Mutating a minibinder against a nucleotidyltransferase domain

The target is a nucleotidyltransferase domain-containing protein from a Solirubrobacterales bacterium.

Target sequence: MPPEEKYAALHELAERGREIERRRGPDPYPSPTGPPPNLTELRRRRDEIAQVAARHRVGTVWIFGSVARGDARPDTDLDVLVDLGERGTLFDQAALQGSLEDLLGCPVPVISTGGLRQARAETRERIEREAVRL

Starting binder sequence: SEERELQLREEMSEAFSAEPPDIERMRELIRQVASPRMRFYAVLSARQHLEEQGKPEFAARMAAFLAELVATDPDVAEVRAQHEAREARRQ

Structure prediction before any mutation:
């Protein structure tokens, strides 16, 4: 298929998908919308989280953001920083995010130490200051 | 199986790191990933990293693949909608 026809076909597929979504109404499956655990609860579950991380070749896990600061609201994310090491990949990072969301019942955006090094200096310094190792 | 999922991620990493990135191989492998959440995050993350590496033509191909997945896979569409709602709240 020529590239132009392929892009047009993909655009049409995307348009149909948006139409289906508009007709569906609310999401039929619950999303992970529970409140994040506080740091004390996360530390109690440290071994469980470490086992999930190890399945995705992740060794070290830090918490940052509002949960690490102790000022999280019920609707906030659990912000997680990980070290992927030499073998871990962006795909291991993606899989870990999904597994932690399933385990903890809340949104868990995951960033890597590699991604943090490429962030703006202000963002990097704030996260490094906040981060608490599990 | 856990071993199969780990092998898939290794193969995806090899395809992503190829020169040039092997987008067609990544598409094939990502479709085999069991979790819709992981499928979505893998494509989203690959697109973002390709942009950061200065490879916008390959990032555009990943964006097109994401649009295709959302259009044809209701579970992926659901994950995308949840992600967008969370991003809107973080604004």
């Amino acid at each position: 298929m020529p590239p132009e026809e392929k892009y047009a076909a993909l655009h049409e597929l995307a348009e149909r998908g948006r139409e289906i979504e508009r007709r569906r109404g609310p999401d039929p499956y619950p999303s992970p919308t529970g409140p994040p655990p506080n740091l004390t609860e996360l530390r109690r579950r440290r071994d469980e989280i470490a086992q999930v991380a190890a399945r995705h070749r992740v060794g070290t896990v830090w918490i940052f953001g509002s949960v690490a600061r102790g000022d999280a609201r019920p609707d906030t994310d659990l912000d997680v920083l990980v070290d992927l090491g030499e073998r871990g990949t962006l795909f291991d990072q993606a899989a870990l995010q999904g597994s932690l969301e399933d385990l903890l019942g809340c949104p868990v955006p995951v960033i890597s130490t590699g991604g943090l090094r490429q962030a703006r200096a202000e963002t990097r310094e704030r996260i490094e200051r906040e981060a608490v190792r599990l | 199986s856990e071993e199969r999922e780990l092998q898939l991620r290794e193969e995806m990493s090899e395809a992503f790191s190829a020169e040039p990135p092997d987008i067609e191989r990544m598409r094939e492998l990502i479709r085999q990933v069991a979790s819709p959440r992981m499928r979505f995050y893998a494509v989203l993350s690959a697109r973002q990293h390709l942009e950061e590496q200065g490879k916008p033509e390959f990032a555009a191909r990943m964006a097109a693949f994401l649009a295709e997945l959302v259009a044809t896979d209701p579970d992926v569409a659901e994950v995308r909608a949840q992600h967008e709602a969370r991003e809107a709240r973080r604004q």

Every structure and outcome here is a computed view of the interface, not a laboratory measurement.

Does mutating binder serine 35 to asparagine outperform the starting design, our first incumbent, at binding?

Prediction: Yes, by a wide margin. Ser35, in a loop, has no steady target contact, whereas the longer Asn35 rests against target Tyr29. Binder Ala34 also meets Tyr29, and binder Arg37 gains a hydrogen bond to the target's Pro30 backbone and contact with its Pro32. The gain probably comes from seating this whole stretch against the target's loop. This candidate becomes the incumbent.

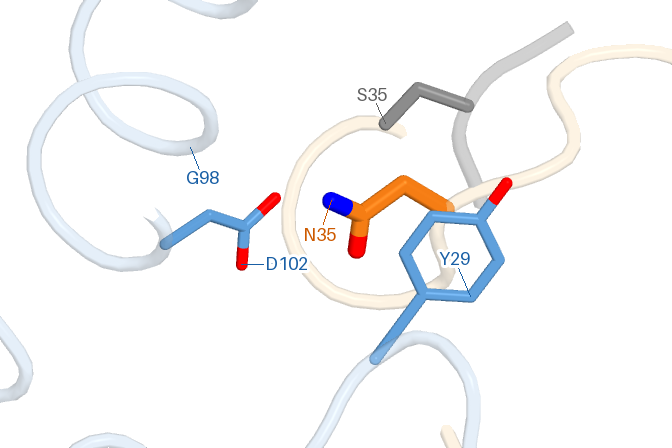
Serine 35 (gray) to asparagine (orange), with target Tyr29, Gly98 and Asp102 in blue. These views use one predicted model apiece and draw its polar contacts as dashes; a bond that most other predictions lack is treated as absent in the text.

What does mutating methionine 38 to histidine do to affinity for the target?

Prediction: It raises it greatly. Met38, in binder helix 3, lies against target Ala95, Gly98 and Ser99. Histidine still covers Ala95 and Gly98, and hydrogen-bonds to the Ala95 backbone and to Ser99's backbone and side chain. Small residues leave a helix backbone accessible, which likely suits a polar ring. His38 is carried forward.

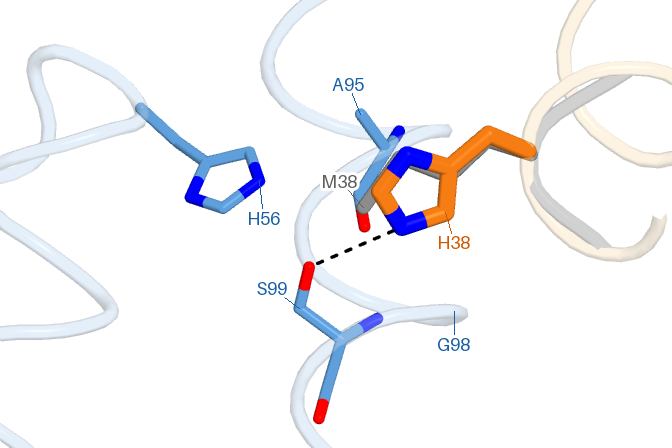
Methionine 38 to histidine near target Ala95, Gly98 and Ser99, with the old binder overlaid on the new pose.

Is arginine 9 to lysine, together with glutamate 78 to aspartate, a gain-of-affinity change?

Prediction: No, affinity is essentially unchanged. In helix 1, lysine keeps arginine's salt bridge to target Asp92 and its contact with target Phe91. It leaves target Ala95 and trades a hydrogen bond to the target's Arg55 backbone for one to its His56. Neither residue at 78 steadily touches the target. Preserving both charges seems sufficient, and the incumbent stays.

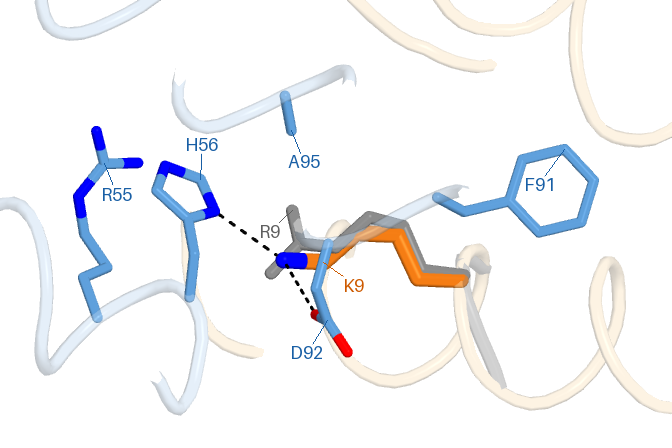
Arginine 9 to lysine near target His56, Phe91 and Asp92, with the old binder overlaid on the new pose.

Does the methionine 12 to glutamine candidate outperform the incumbent at binding?

Prediction: No, they perform alike. Both side chains lie against target Phe91, which binder Ser13 now touches too. Glutamine is uncharged and about as long as methionine, so it can plausibly cover the same ring. Met12 stays.

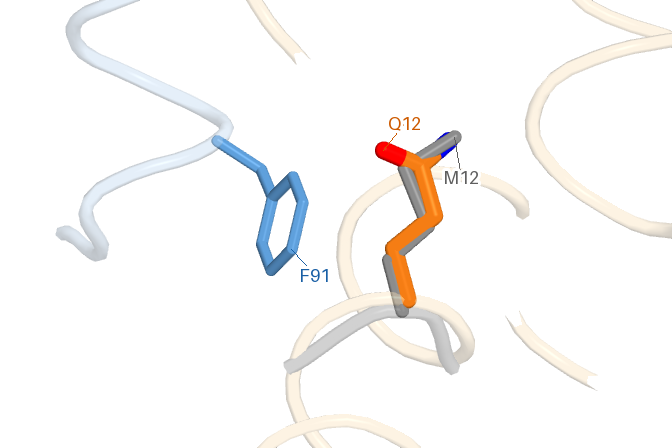
Methionine 12 to glutamine beside target Phe91.

What does tyrosine 41 to isoleucine do to affinity?

Prediction: It lowers it. From helix 3, Tyr41 spans target Ala94, Gln97, Gly98 and Glu101, hydrogen-bonding to Gln97 and Glu101. Isoleucine reaches only Ala94 and Gln97 and has no hydroxyl, while binder Arg37 loses its bond to the target's Tyr29 backbone. Binder His38 finds new partners, apparently without making up the loss. Tyr41 stays.

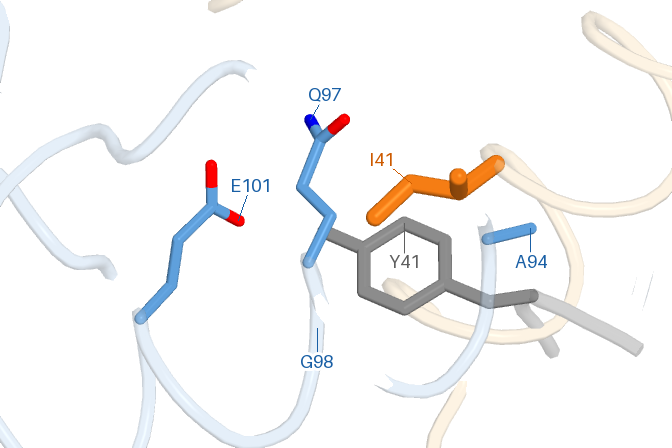
Tyrosine 41 to isoleucine, with target Ala94, Gln97, Gly98 and Glu101.

Is methionine 12 to glutamate a gain-of-affinity mutation?

Prediction: No, it reduces affinity sharply. Glutamate still touches target Phe91, and binder Arg9 even gains a hydrogen bond to target His56, so contacts alone do not explain the drop. Because the similarly shaped glutamine is tolerated, charge is the likely cause: a carboxylate is costly to shield from water against an aromatic ring, and target Asp92 may repel it. Met12 stays.

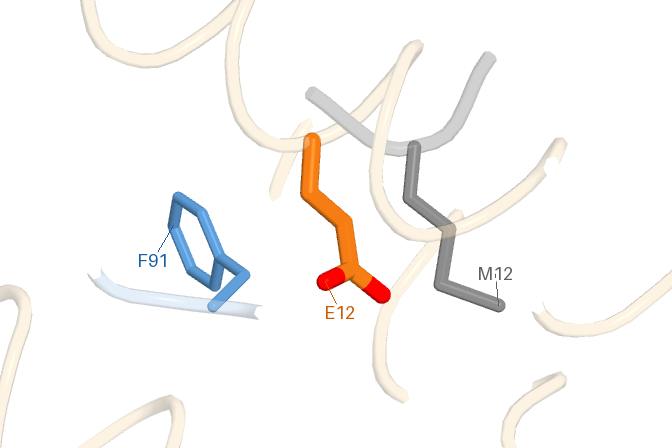
Methionine 12 to glutamate beside target Phe91.

Does a candidate with serine 13 to arginine and proline 74 to phenylalanine outperform the incumbent?

Prediction: No, it falls far short. Arg13 touches target Thr89, as serine does. Pro74, in helix 5, has no steady contact, while Phe74 meets target Pro28 and Tyr29. The pose shifts, however: binder Asn35 leaves target Tyr29 and Asp102, and binder Arg37 loses its Tyr29 backbone bond. Added bulk may displace these contacts, though neither mutation can be blamed separately. Both are dropped.

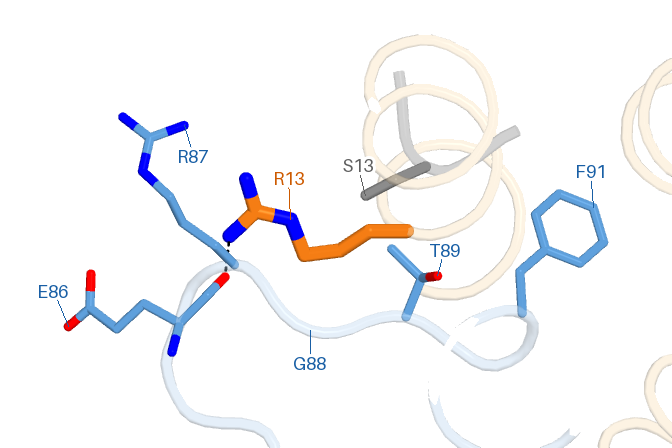
Serine 13 to arginine, with target Arg87, Thr89 and Phe91.

What do methionine 12 to valine and arginine 86 to alanine together do to affinity?

Prediction: They lower it greatly. Valine still touches target Phe91. In helix 5, Arg86 forms a salt bridge with target Glu101 and lies against target Pro107, whereas alanine reaches neither. The binder adopts a different pose. Losing this anchor could be responsible, but so could the shorter, branched valine. Neither is kept.

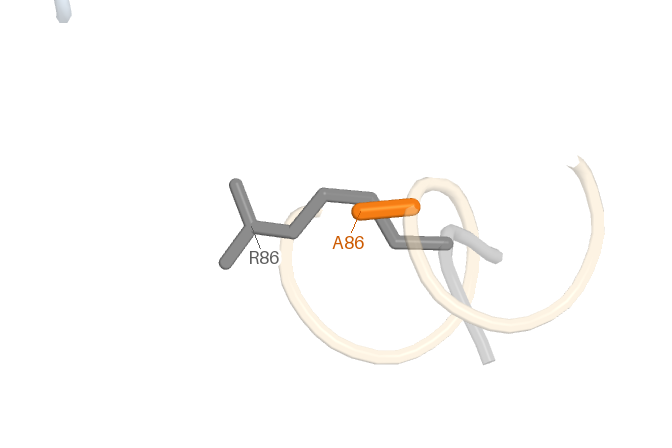
Arginine 86 to alanine, with the old binder overlaid on the new pose and no target residue near enough to draw.

Is alanine 34 to glutamate, paired with glutamate 78 to alanine, a gain-of-affinity change?

Prediction: No, affinity stays about level. Loop position 34 only grazes target Tyr29 with either side chain, and position 78 again has no steady partner. Binder Gln82 gains contact with target Pro32 to no evident benefit. Both mutated sites appear peripheral, and the incumbent stands.

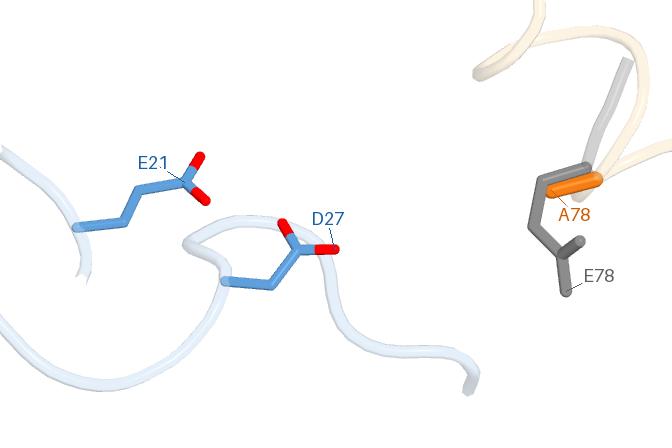
Glutamate 78 to alanine, with target Glu21 and Asp27.

Does the candidate with alanine 60 to leucine and aspartate 75 to asparagine bind better than the incumbent?

Prediction: No, the two are comparable. Position 60, in helix 4, makes no steady target contact either way. Asn75 gives up the salt bridge from Asp75 to target Arg24, suggesting that this pair contributes little, as is common for charges exposed to water. Neither mutation is kept.

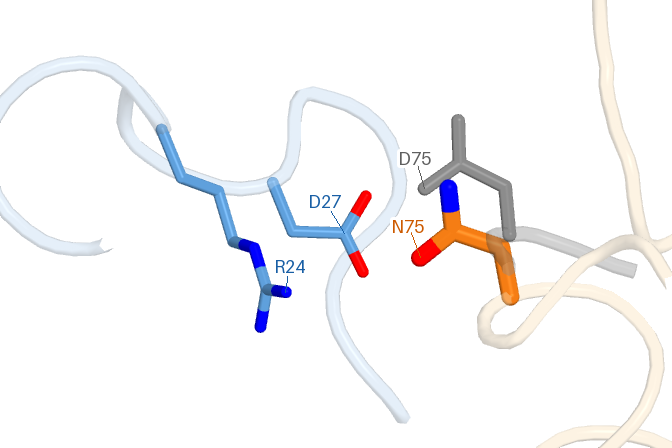
Aspartate 75 to asparagine, with target Arg24 and Asp27.

What does valine 70 to asparagine do to affinity?

Prediction: It leaves it about the same. Neither side chain at this helix 4 position steadily engages the target, so the added polarity presumably has little to act on. Val70 stays.

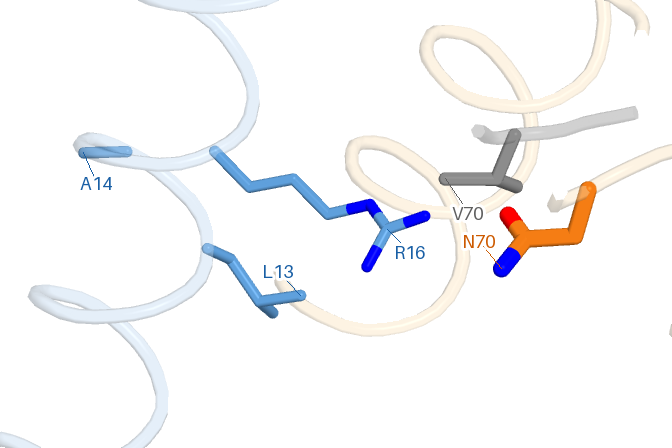
Valine 70 to asparagine, with target Leu13, Ala14 and Arg16.

Is proline 36 to alanine a gain-of-affinity mutation?

Prediction: No, it reduces affinity. Pro36 opens helix 3 and rests on target Tyr29. Alanine keeps that contact and adds a hydrogen bond from its own backbone. Yet binder Asn35 loses Tyr29, and binder Arg37 loses both its Tyr29 backbone bond and its contact with target Pro32. Proline's rigidity probably holds these neighbours in place, and it is retained.

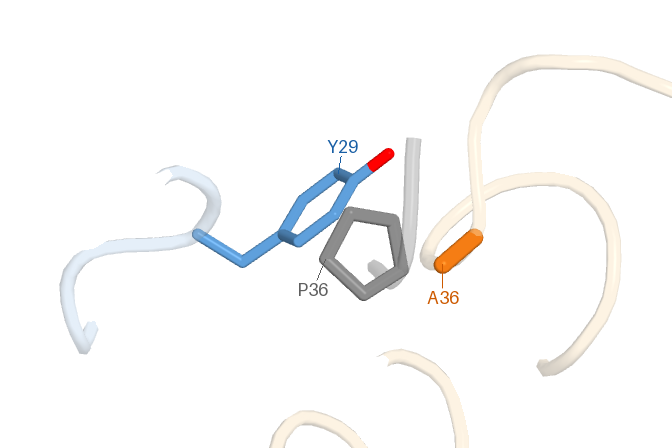
Proline 36 to alanine beside target Tyr29.

Does the glutamate 5 to isoleucine candidate outperform the incumbent?

Prediction: No, it underperforms. Glu5, in helix 1, only brushes target Ala95, and isoleucine has no steady contact. Binder Leu6, Arg9 and Arg37 lose contacts with target Arg57, Ala95 and Tyr29, respectively. The effect seems indirect, and its cause is unclear. Glu5 stays.

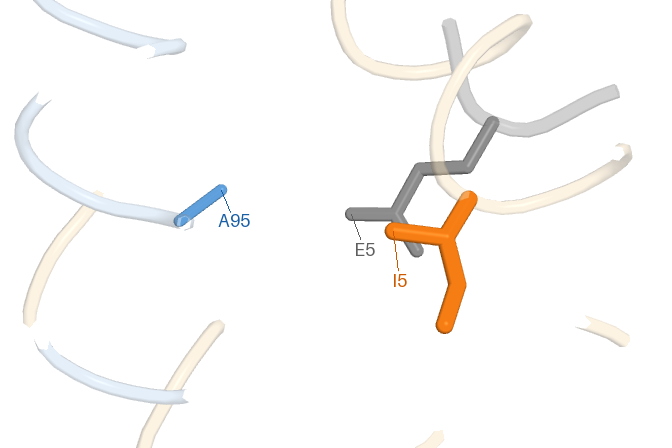
Glutamate 5 to isoleucine near target Ala95.

What does arginine 37 to proline do to affinity?

Prediction: It lowers it drastically. Arg37 hydrogen-bonds to the backbone of target Tyr29 and Pro30, lies along target Pro32 and Gly98, and forms salt bridges with target Glu101 and Asp102. Proline merely skims Gly98, the pose shifts, and binder Asn35 and His38 lose hydrogen bonds. Arginine's reach and charge apparently tie the target's loop and acidic helix to the binder together. It stays.

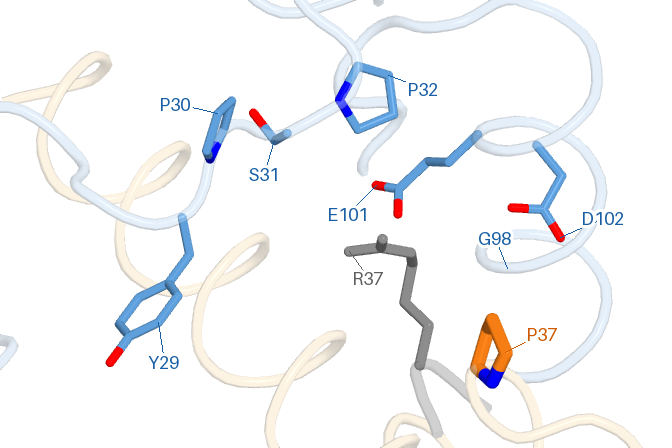
Arginine 37 to proline, with target Tyr29, Pro30, Glu101 and Asp102.

Is glutamate 10 to threonine, combined with alanine 42 to glutamine, a gain-of-affinity change?

Prediction: Yes, affinity improves. Thr10 replaces a salt bridge to target Arg57 with a hydrogen bond. Ala42, in helix 3, touches only target Phe91, while glutamine also reaches target Ala94 and hydrogen-bonds to the Phe91 backbone. That fuller fit may outweigh the bond binder His38 loses to the target's Ser99 backbone, but the credit belongs to the pair. This candidate becomes the incumbent.

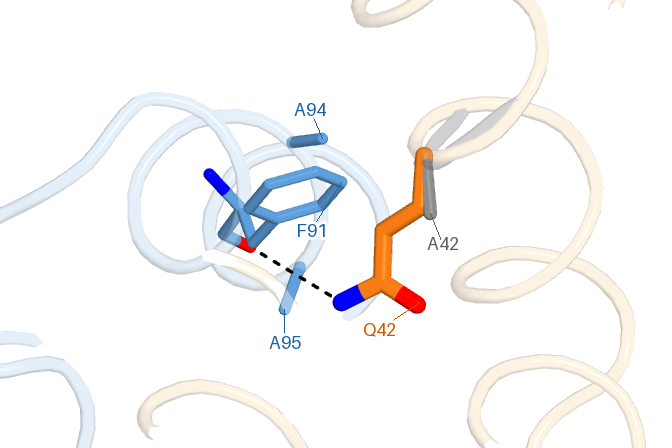
Alanine 42 to glutamine near target Phe91 and Ala94, with the old binder overlaid on the new pose.

Does a candidate with glutamine 42 to aspartate and alanine 85 to phenylalanine outperform the incumbent?

Prediction: No, it does much worse. Aspartate still touches target Phe91 but loses the backbone hydrogen bond and target Ala94. Ala85 grazes target Leu10, Phe85 finds no steady partner, and binder Arg86 leaves target Asp77. A carboxylate beside Phe91 would echo the result at position 12, although the bulky phenylalanine may share the blame. Neither is kept.

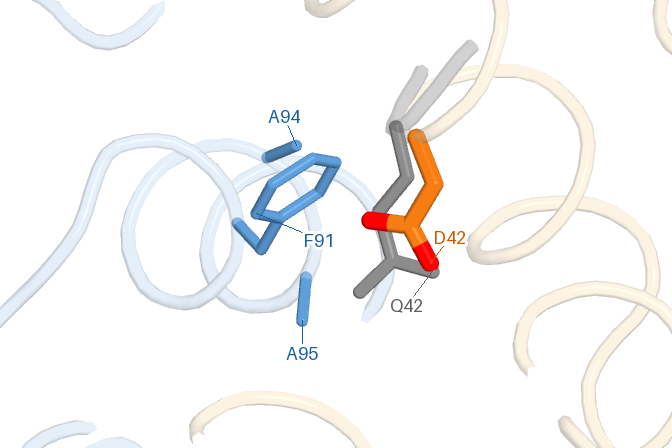
Glutamine 42 to aspartate, with target Phe91, Ala94 and Ala95.

The best design overall carries Thr10, Asn35, His38 and Gln42. Its modelled interface is confident, and it is predicted to bind far better than the starting design.

Final binder sequence: SEERELQLRTEMSEAFSAEPPDIERMRELIRQVANPRHRFYQVLSARQHLEEQGKPEFAARMAAFLAELVATDPDVAEVRAQHEAREARRQ

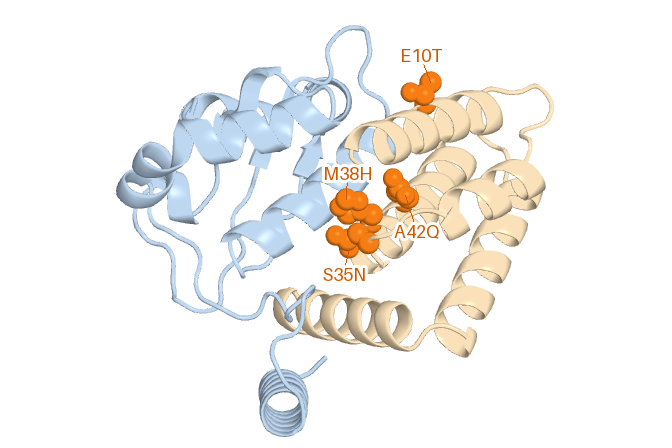
The final complex, with the target pale blue, the binder pale orange and the mutated side chains as orange spheres.

The predictions favor a binder whose helix 3 follows the target from Phe91 to Asp102 while also holding the loop around target Tyr29. On the binder, that means a small amide at 35, a rigid proline at 36, a long positive side chain at 37, a hydrogen-bonding ring at 38 and tyrosine's reach and hydroxyl at 41. Glutamine at 42 is favored in company with threonine at 10. Helix 1 does well with a positive residue at 9 facing target Asp92 and a long, uncharged one at 12 against target Phe91. Glu5 is worth keeping, and probably Arg86, whereas binder positions 34, 60, 70, 75 and 78 tolerate the changes tried. The predictions discourage negative charge against target Phe91, shorter side chains at binder 37 and 41 and, less certainly, bulky additions that shift the binder on the Tyr29 loop.